The binder covered a mostly helical face of its target, a DUF433 domain-containing protein. Alanines and larger nonpolar side chains made up much of that surface, with glutamates, arginines and a short loop around them. The binder was a 93-residue miniprotein that met this face with its second and third helices.

Target sequence: MTFPRITIDPEVMGGAPCVRQSRVPVATLLAMMAEGMSVTDILTDLPFLDEEDLAEVLNFAADAVRDRAAR

Starting binder sequence: SSYEKKIKYLIRAFKKIIKRVEKRIKKLKKDKDMDKKEKKQAIKFGELLLKALYNLVDYLQELLEDEDEDVDPAEIKMMVVLMMAFEQILEDN

Structure prediction before any mutation:
């Protein structure tokens, strides 16, 4: 699967996957959701993101877990 | 394996989430009063969630059927985090 909204750049956050050209790591968004922040709360705090960004974060994480197991 | 019960629980939890998303998509498709652009975006969002959820359920089912019983505890923790994230993302949608 491809993730056009996810950027991996060694110069940004130590190479951690981030959403687009932002400095917001995928892991941070996952933690925000898991700690009880709603879509509305997240998008209010980070208004440059949209719902598709959040859906792609979840798809990226799902793919990463499965890819690790396949090894 | 020591993780078999946790994996079965996660499968059940993700399947419940899948049912909620599928029901929401069906409701959206029947809504004749909602703005067409908003409806299309909401349906697309739900379909993207289903793609991830089906992938996770398929993987968890493979773990149950794998004769290798060594499951990494970190993977189980990530699955719980994902379950919680999916539940929260649905609270608004």
């Amino acid at each position: 699967m491809t993730f056009p909204r996810i950027t991996i750049d060694p110069e940004v956050m130590g190479g951690a996957p981030c959403v687009r050209q932002s400095r917001v790591p995928v892991a941070t968004l996952l933690a925000m959701m898991a700690e009880g922040m709603s879509v509305t709360d997240i998008l209010t705090d980070l208004p440059f993101l949209d719902e598709e960004d959040l859906a792609e974060v979840l798809n990226f994480a799902a793919d990463a877990v499965r890819d690790r197991a396949a090894r | 394996s020591s993780y078999e019960k946790k994996i079965k629980y996660l499968i059940r939890a993700f399947k419940k989430i899948i049912k909620r998303v599928e029901k929401r998509i069906k409701k959206l498709k029947k809504d004749k009063d909602m703005d067409k652009k908003e409806k299309k975006q909401a349906i697309k969002f739900g379909e993207l969630l289903l793609k991830a959820l089906y992938n996770l359920v398929d993987y968890l089912q493979e773990l149950l059927e794998d004769e290798d019983e060594d499951v990494d505890p970190a993977e189980i923790k990530m699955m719980v985090v994902l379950m919680m994230a999916f539940e929260q993302i649905l609270e608004d949608n």

Structures and binding changes alike were computed rather than measured, from a prediction model's assessment of each variant's interface. Every mutation was made in the binder, on the best design up to that point, here called the template.

## Trial 1: position 49

With p.Leu49Met, the binder was predicted to bind far more weakly than the starting design. Leu49, in the second helix, had rested against target Ala55. Methionine is similarly nonpolar but longer and more flexible, and it may have fitted less well than branched leucine. The variant could not be placed reliably on the target, so this remained a guess.

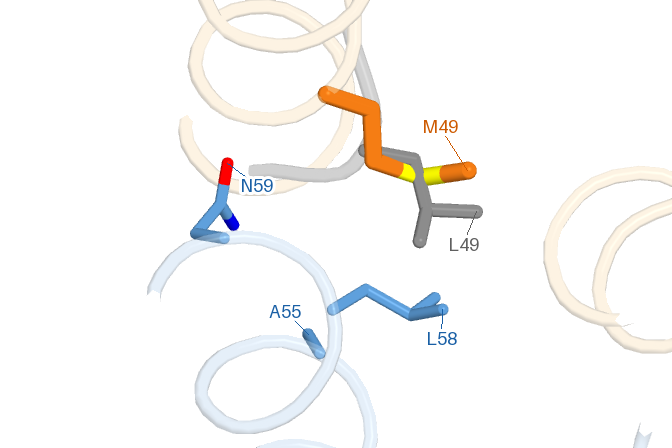
p.Leu49Met near target Ala55, Leu58 and Asn59, with the old side chain in gray, the new one in orange and target residues in blue. Each close-up shows one of several predicted models, with close polar atoms joined by dashes; some don't hold up in repeat predictions, and the text doesn't count them.

## Trial 2: positions 45 and 58

The pair p.Phe45Val and p.Asp58Leu was disfavored by the calculation. In the binder's second helix, Phe45 had lain against target Glu51 and Ala55, while Asp58 had formed a salt bridge with target Arg66. Valine has much less reach than phenylalanine, and leucine cannot pair with a charge. Either loss could have mattered, and no dependable model of the complex emerged.

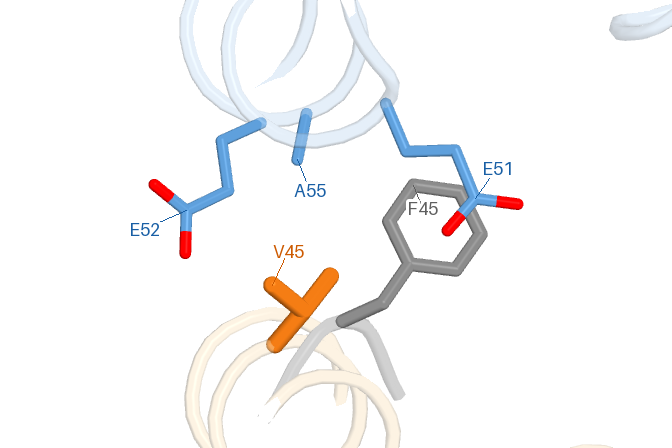
p.Phe45Val beside target Glu51, Glu52 and Ala55, with the variant laid onto the earlier design's pose.

## Trial 3: positions 45 and 82

Combining p.Phe45Tyr with p.Leu82Ala made predicted binding much weaker, and the binder's placement became uncertain. Tyrosine kept the ring at position 45 but added a hydroxyl that would need water or a hydrogen-bonding partner. In the third helix, Leu82 had covered target Ala61, and shrinking it to alanine might have left a gap. The two effects could not be separated.

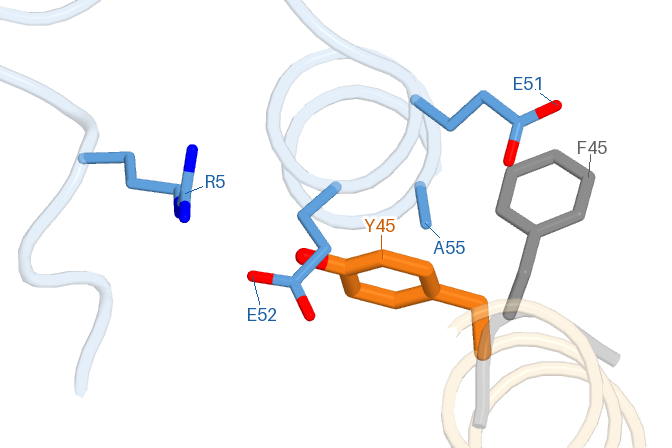
p.Phe45Tyr near target Arg5, Glu51, Glu52 and Ala55, with the variant superimposed on the earlier design's pose.

## Trial 4: positions 48 and 88

A variant carrying p.Leu48Arg and p.Gln88Asn was predicted to bind more tightly and became the template. Arg48, in the second helix, kept leucine's contact with target Ala55 and the backbone hydrogen bond to target Asn59, and it added a salt bridge to target Glu56. Arginine suits such a border because its stem can cover nonpolar surface while its tip reaches an acid.

In the third helix, Gln88 had leaned on target Met33 and Gly36. The shorter Asn88 stayed against Gly36 and hydrogen-bonded to the backbone of target Met33 and Ala34. Elsewhere, binder Phe45 gained contact with target Val39, and binder Lys44 lost its packing against target Glu52 but kept their salt bridge. Both mutations added polar interactions, so neither could take sole credit.

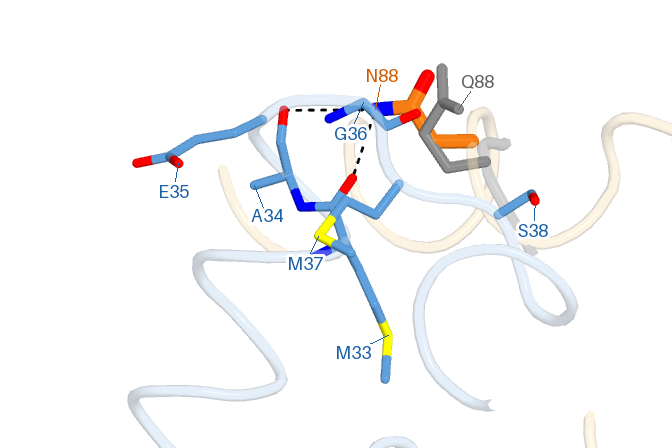
p.Gln88Asn beside the target stretch from Met33 to Ser38.

## Trial 5: position 80

The calculation strongly disfavored p.Val80Met and gave no trustworthy bound structure. Val80, in the binder's third helix, had made no consistent contact with the target, so the contacts did not explain the result. The longer side chain may have disturbed the binder's own packing.

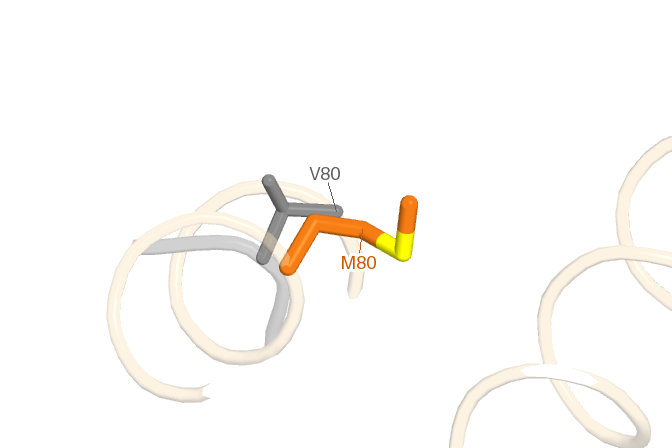
p.Val80Met with the variant laid onto the earlier design's pose, and no target residue close enough to be drawn.

## Trial 6: positions 8 and 62

Introducing p.Lys8Arg and p.Glu62Gly led to far weaker predicted binding, with no reliable docking. Lys8, in the binder's first helix, had no lasting target contact, and arginine preserved its charge. Glu62, in the second helix, had paired with target Arg66. Glycine removed that charge and also tends to loosen helices, which made it the likelier cause, though it was not tested alone.

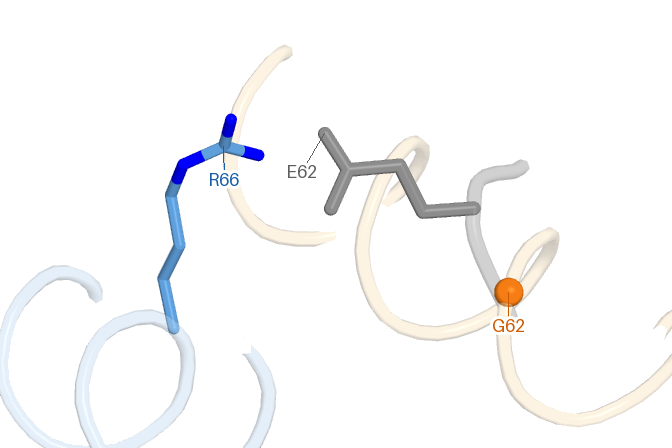
p.Glu62Gly and target Arg66.

## Trial 7: positions 51 and 84

Together, p.Lys51Gln and p.Met84Lys were strongly favored by the calculation, and both were carried forward. Lys51, in the second helix, had touched target Met1, whereas Gln51 only grazed target Asn59. In the third helix, Lys84 lay against target Ala34 just as methionine had.

These modest contact changes did not account for so large a gain. Lysine may have suited an interface edge by offering a nonpolar stem with a water-friendly tip, but the glutamine could equally have been responsible.

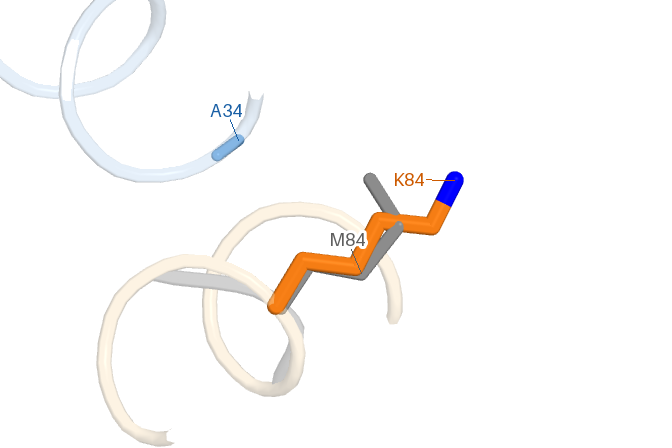
p.Met84Lys next to target Ala34.

## Trial 8: position 85

On the new template, p.Ala85Ile was predicted to bind more weakly. Ala85, in the third helix, had sat against target Met33, and isoleucine reached target Leu30 and Ala34 as well. Binder Gln51 settled against target Asn59, while binder Lys84 lost its contact with target Ala34. Touching more of the target was therefore no guarantee of improvement. The branched side chain probably crowded a spot where alanine allowed a close approach.

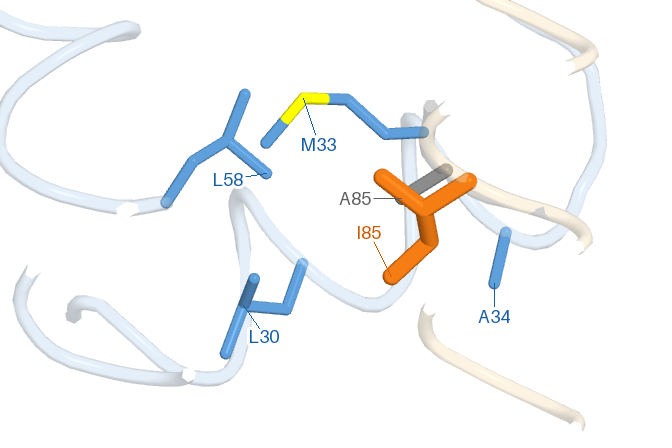
p.Ala85Ile among target Leu30, Met33, Ala34 and Leu58.

## Trial 9: positions 86 and 91

Predicted binding became much weaker with p.Phe86Met and p.Glu91Arg, and the modelled complex was unreliable. Phe86, in the third helix, had covered target Leu58, a nonpolar contact that flexible methionine might not reproduce. Glu91, in the binder's tail, had only brushed target Ser38. Losing the ring seemed the more direct explanation, but the charge reversal could not be excluded.

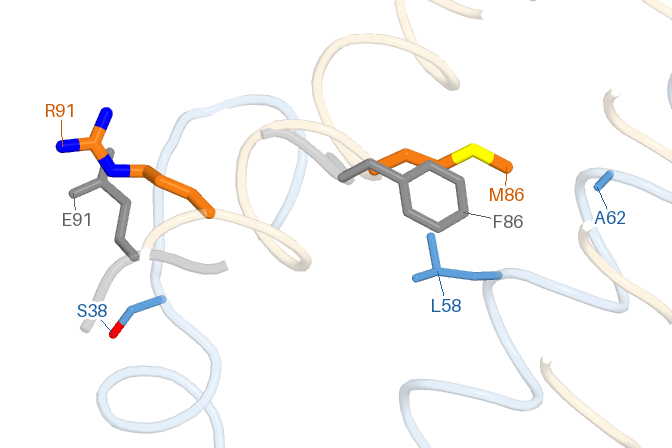
p.Phe86Met and p.Glu91Arg with target Ser38, Leu58 and Ala62.

## Trial 10: position 69

The mutation p.Glu69Leu left predicted binding essentially unchanged and was not kept. Glu69, in the loop between the binder's second and third helices, had formed a salt bridge with target Arg71, and leucine found no stable partner. A charge pair between flexible, probably water-exposed segments apparently contributed little.

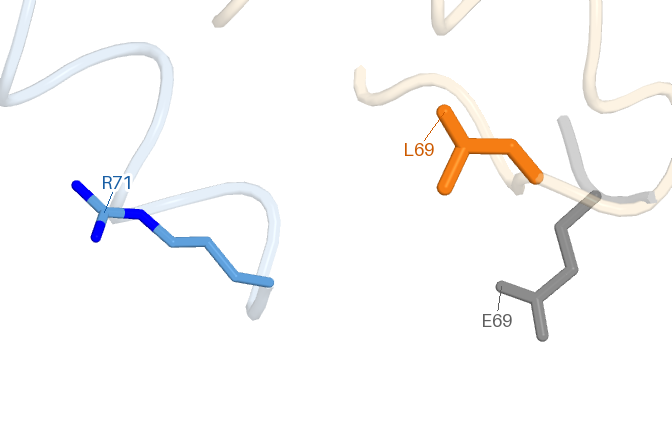
p.Glu69Leu and target Arg71.

## Trial 11: positions 55 and 79

The calculation neither favored nor disfavored p.Asn55Thr with p.Met79Phe, so the template stood. Asn55, in the second helix, had hydrogen-bonded to target Arg66, whereas threonine nestled against target Ala62 and Arg66. In the third helix, Phe79 contacted target Val65 as methionine had. The salt bridge from binder Glu62 to target Arg66 also disappeared. Either these polar links mattered little or the new packing made up for them.

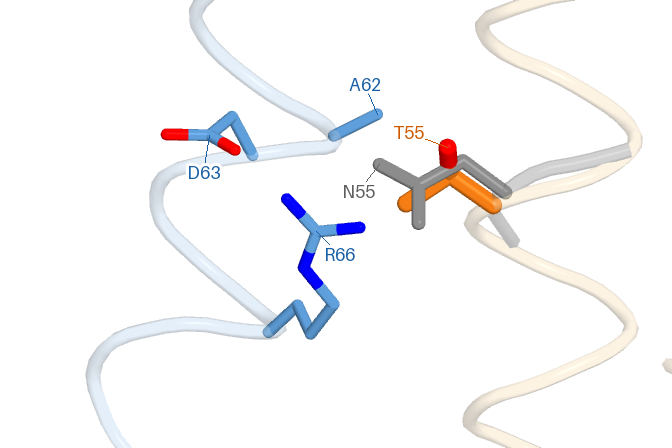
p.Asn55Thr near target Ala62, Asp63 and Arg66.

## Trial 12: positions 62 and 69

The variant with p.Glu62Pro and p.Glu69Ala was predicted to bind more weakly. The binder's glutamates had paired with target Arg66 and Arg71, respectively, and neither replacement held a target contact. Each bridge had already been lost without a net penalty, in trials 11 and 10. That pointed to proline distorting the second helix, and suggested that glycine in trial 6 might also have acted through the backbone.

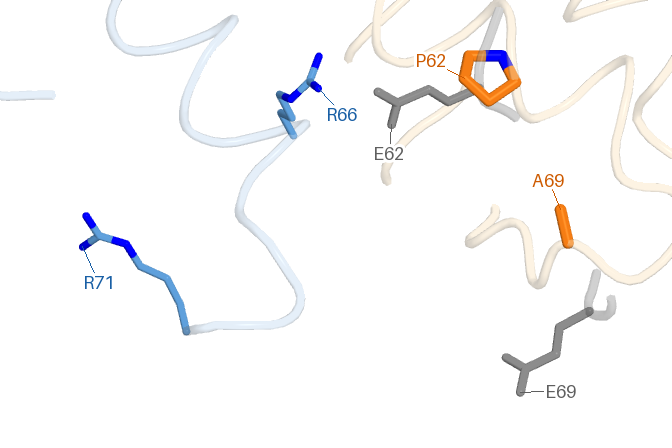
p.Glu69Ala and p.Glu62Pro with target Arg66 and Arg71.

## Trial 13: positions 84 and 86

Pairing p.Lys84Tyr with p.Phe86Leu was heavily disfavored by the calculation, which found no convincing bound arrangement. Tyrosine put a bulky ring where Lys84 had met target Ala34, and leucine removed the ring that had met target Leu58. Both variants lacking binder Phe86 had now fared very poorly, consistent with a need for its broad, flat side chain, although each carried another mutation.

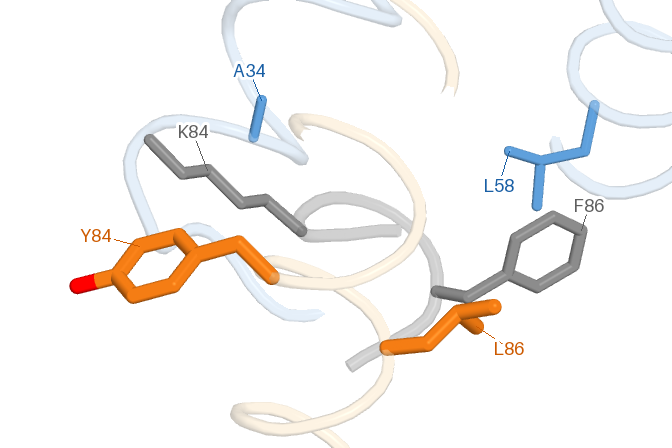
p.Lys84Tyr and p.Phe86Leu near target Ala34 and Leu58, with the variant overlaid on the earlier design's pose.

## Trial 14: position 75

With p.Glu75Leu, the binder was predicted to bind about as tightly as the template, which was retained. Glu75, early in the third helix, had only skimmed target Val65, Arg68 and Ala69. Leucine made firmer contact with Val65. The position thus accepted a nonpolar residue, but this added contact brought no evident benefit.

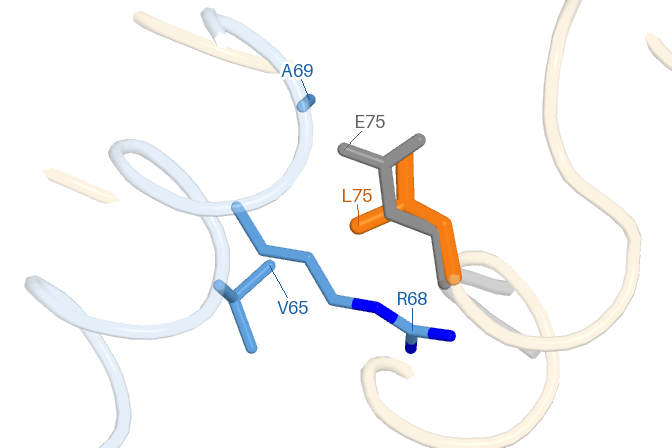
p.Glu75Leu facing target Val65, Arg68 and Ala69.

## Trial 15: position 52

The single mutation p.Ala52Thr weakened predicted binding. Ala52, in the second helix, had fitted against target Asn59 and hydrogen-bonded to it through the backbone. Threonine also hydrogen-bonded to Asn59, but the close packing was gone and neighboring contacts shifted.

Binder Arg48 gained a salt bridge to target Glu52, and binder Leu82 reached target Ala62. Meanwhile, binder Lys44 lost its bridge to Glu52, Arg48 lost its backbone bond to Asn59, and binder Asn55 let go of target Arg66. The extra bulk probably nudged the helix out of a snug fit.

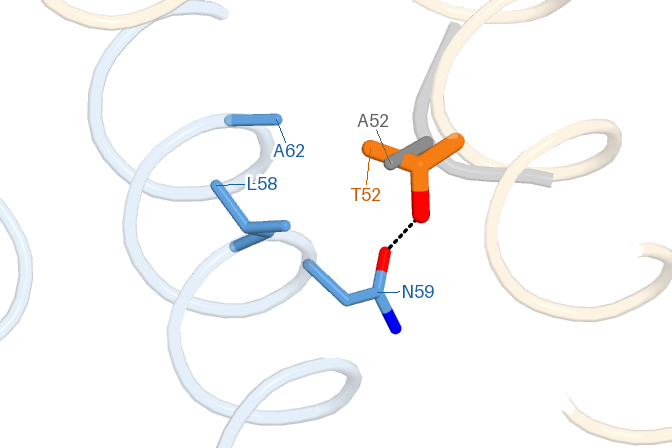
p.Ala52Thr beside target Leu58, Asn59 and Ala62.

## Trial 16: positions 55 and 75

The calculation favored p.Asn55Val with p.Glu75Val, and this variant became the template. Val55 exchanged asparagine's hydrogen bond to target Arg66 for packing against target Ala62 and Arg66. Val75 replaced glutamate's glancing contacts with a firmer one to target Ala69. Binder Tyr59 lost contact with target Val65, and binder Glu62 lost its bridge to Arg66.

Compact nonpolar side chains plausibly suited the target's alanines and the stem of its arginine. However, threonine at 55 had made the same contacts in a variant that gained nothing, and leucine at 75 had been neutral. Neither valine was tested alone.

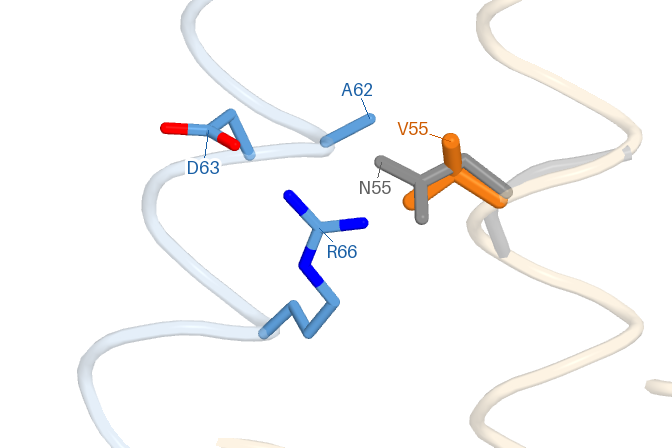
p.Asn55Val against target Ala62, Asp63 and Arg66.

## Trial 17: positions 56 and 74

Adding p.Leu56Met and p.Ala74Ser gave a design predicted to bind more weakly. Met56, in the second helix, kept leucine's contact with target Ala62. In the third helix, Ser74 hydrogen-bonded to target Arg68, which alanine had hardly reached. The contacts alone did not explain the decline. Methionine's flexibility or serine's lower helix preference may have outweighed the new bond.

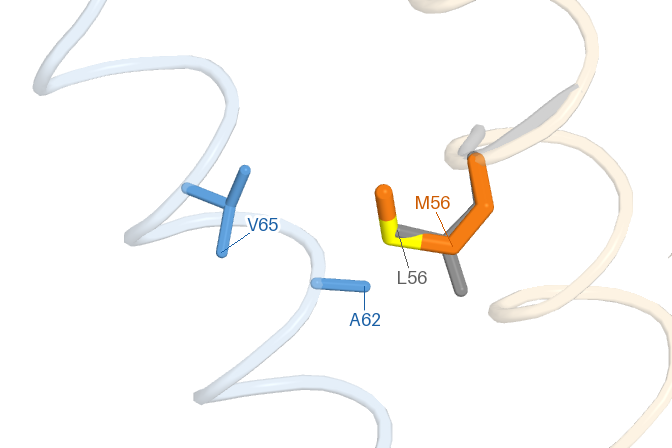
p.Leu56Met near target Ala62 and Val65.

## Trial 18: positions 75 and 85

Far weaker binding was predicted for p.Val75Tyr with p.Ala85Glu, and the binder's position could not be established. Tyrosine was much larger than the valine that had met target Ala69. Glutamate brought both bulk and charge to the place where Ala85 had met target Met33. Together with the isoleucine result, this fitted a shortage of room at position 85, though the tyrosine may have contributed.

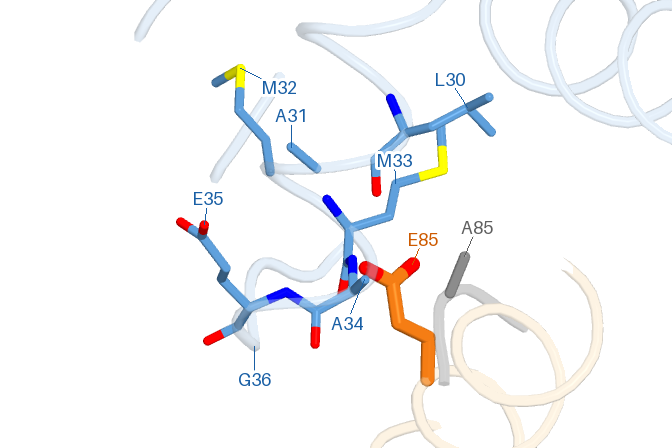
p.Ala85Glu beside target Leu30 through Gly36, with the variant laid onto the earlier design's pose.

## Trial 19: position 59

The variant p.Tyr59Thr was predicted to bind more tightly and replaced the template. Tyr59, in the second helix, had rested on target Arg66 and Ala69, which threonine scarcely touched. Other binder residues gained contacts: Leu56 with target Val65, Leu63 with target Ala69, and Val75 with target Arg68. The large ring may have acted as a spacer, so that removing it let its neighbors settle onto the target.

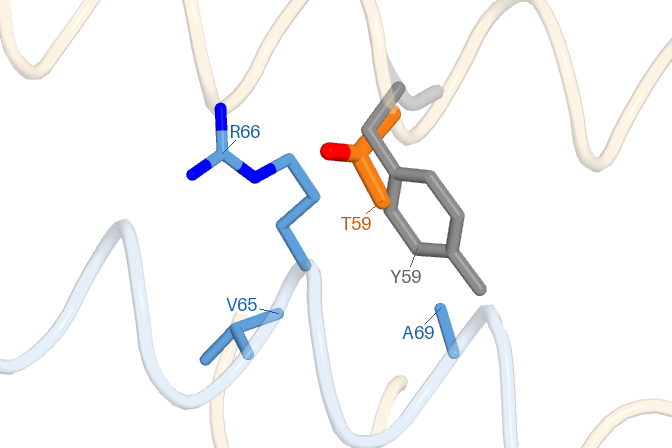
p.Tyr59Thr near target Val65, Arg66 and Ala69.

## The resulting design

The best design came from trial 19 and carried p.Leu48Arg, p.Lys51Gln, p.Asn55Val, p.Tyr59Thr, p.Glu75Val, p.Met84Lys and p.Gln88Asn. It was predicted to bind far more tightly than the start, and its interface was modelled with confidence.

Final binder sequence: SSYEKKIKYLIRAFKKIIKRVEKRIKKLKKDKDMDKKEKKQAIKFGERLLQALYVLVDTLQELLEDEDEDVDPAVIKMMVVLMKAFENILEDN

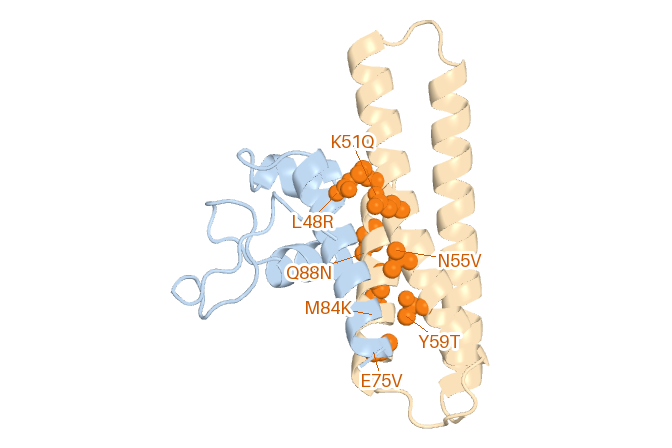
The final complex, with the target in pale blue, the binder in pale orange and side chains that differ from the start as orange spheres.

## What the predictions favored for this target

The favored interface had a closely fitted nonpolar center. Binder Phe45 covered target Val39, Glu51 and Ala55, binder Phe86 covered target Leu58, and binder Ile89 met target Met33 and Val39. Binder Val55, Leu56, Leu63, Val75, Met78, Met79 and Leu82 lined the target helix from Ala61 to Ala69. Single mutations supported keeping binder Leu49 and Val80, keeping alanine at 52 and 85, and choosing the smaller threonine over tyrosine at 59.

Around that center, the predictions favored designs with binder Arg48 reaching target Glu56, Asn88 bonding to the target backbone at Met33 and Ala34, and Gln51 and Lys84 at the margins. Each of these arrived as part of a pair. Binder Lys44, Asp68 and Asp72 formed salt bridges with target Glu52, Arg71 and Arg68, respectively, but were never varied, and the bridges from binder Glu62 and Glu69 appeared dispensable.

The calculation argued against enlarging the binder's two closely fitted alanines and, less conclusively, against replacing its interface phenylalanines, swapping leucine for methionine, or putting glycine or proline in its second helix. Overall, it favored side chains sized to let both helices lie close to the target, even when a larger one would have touched more of it.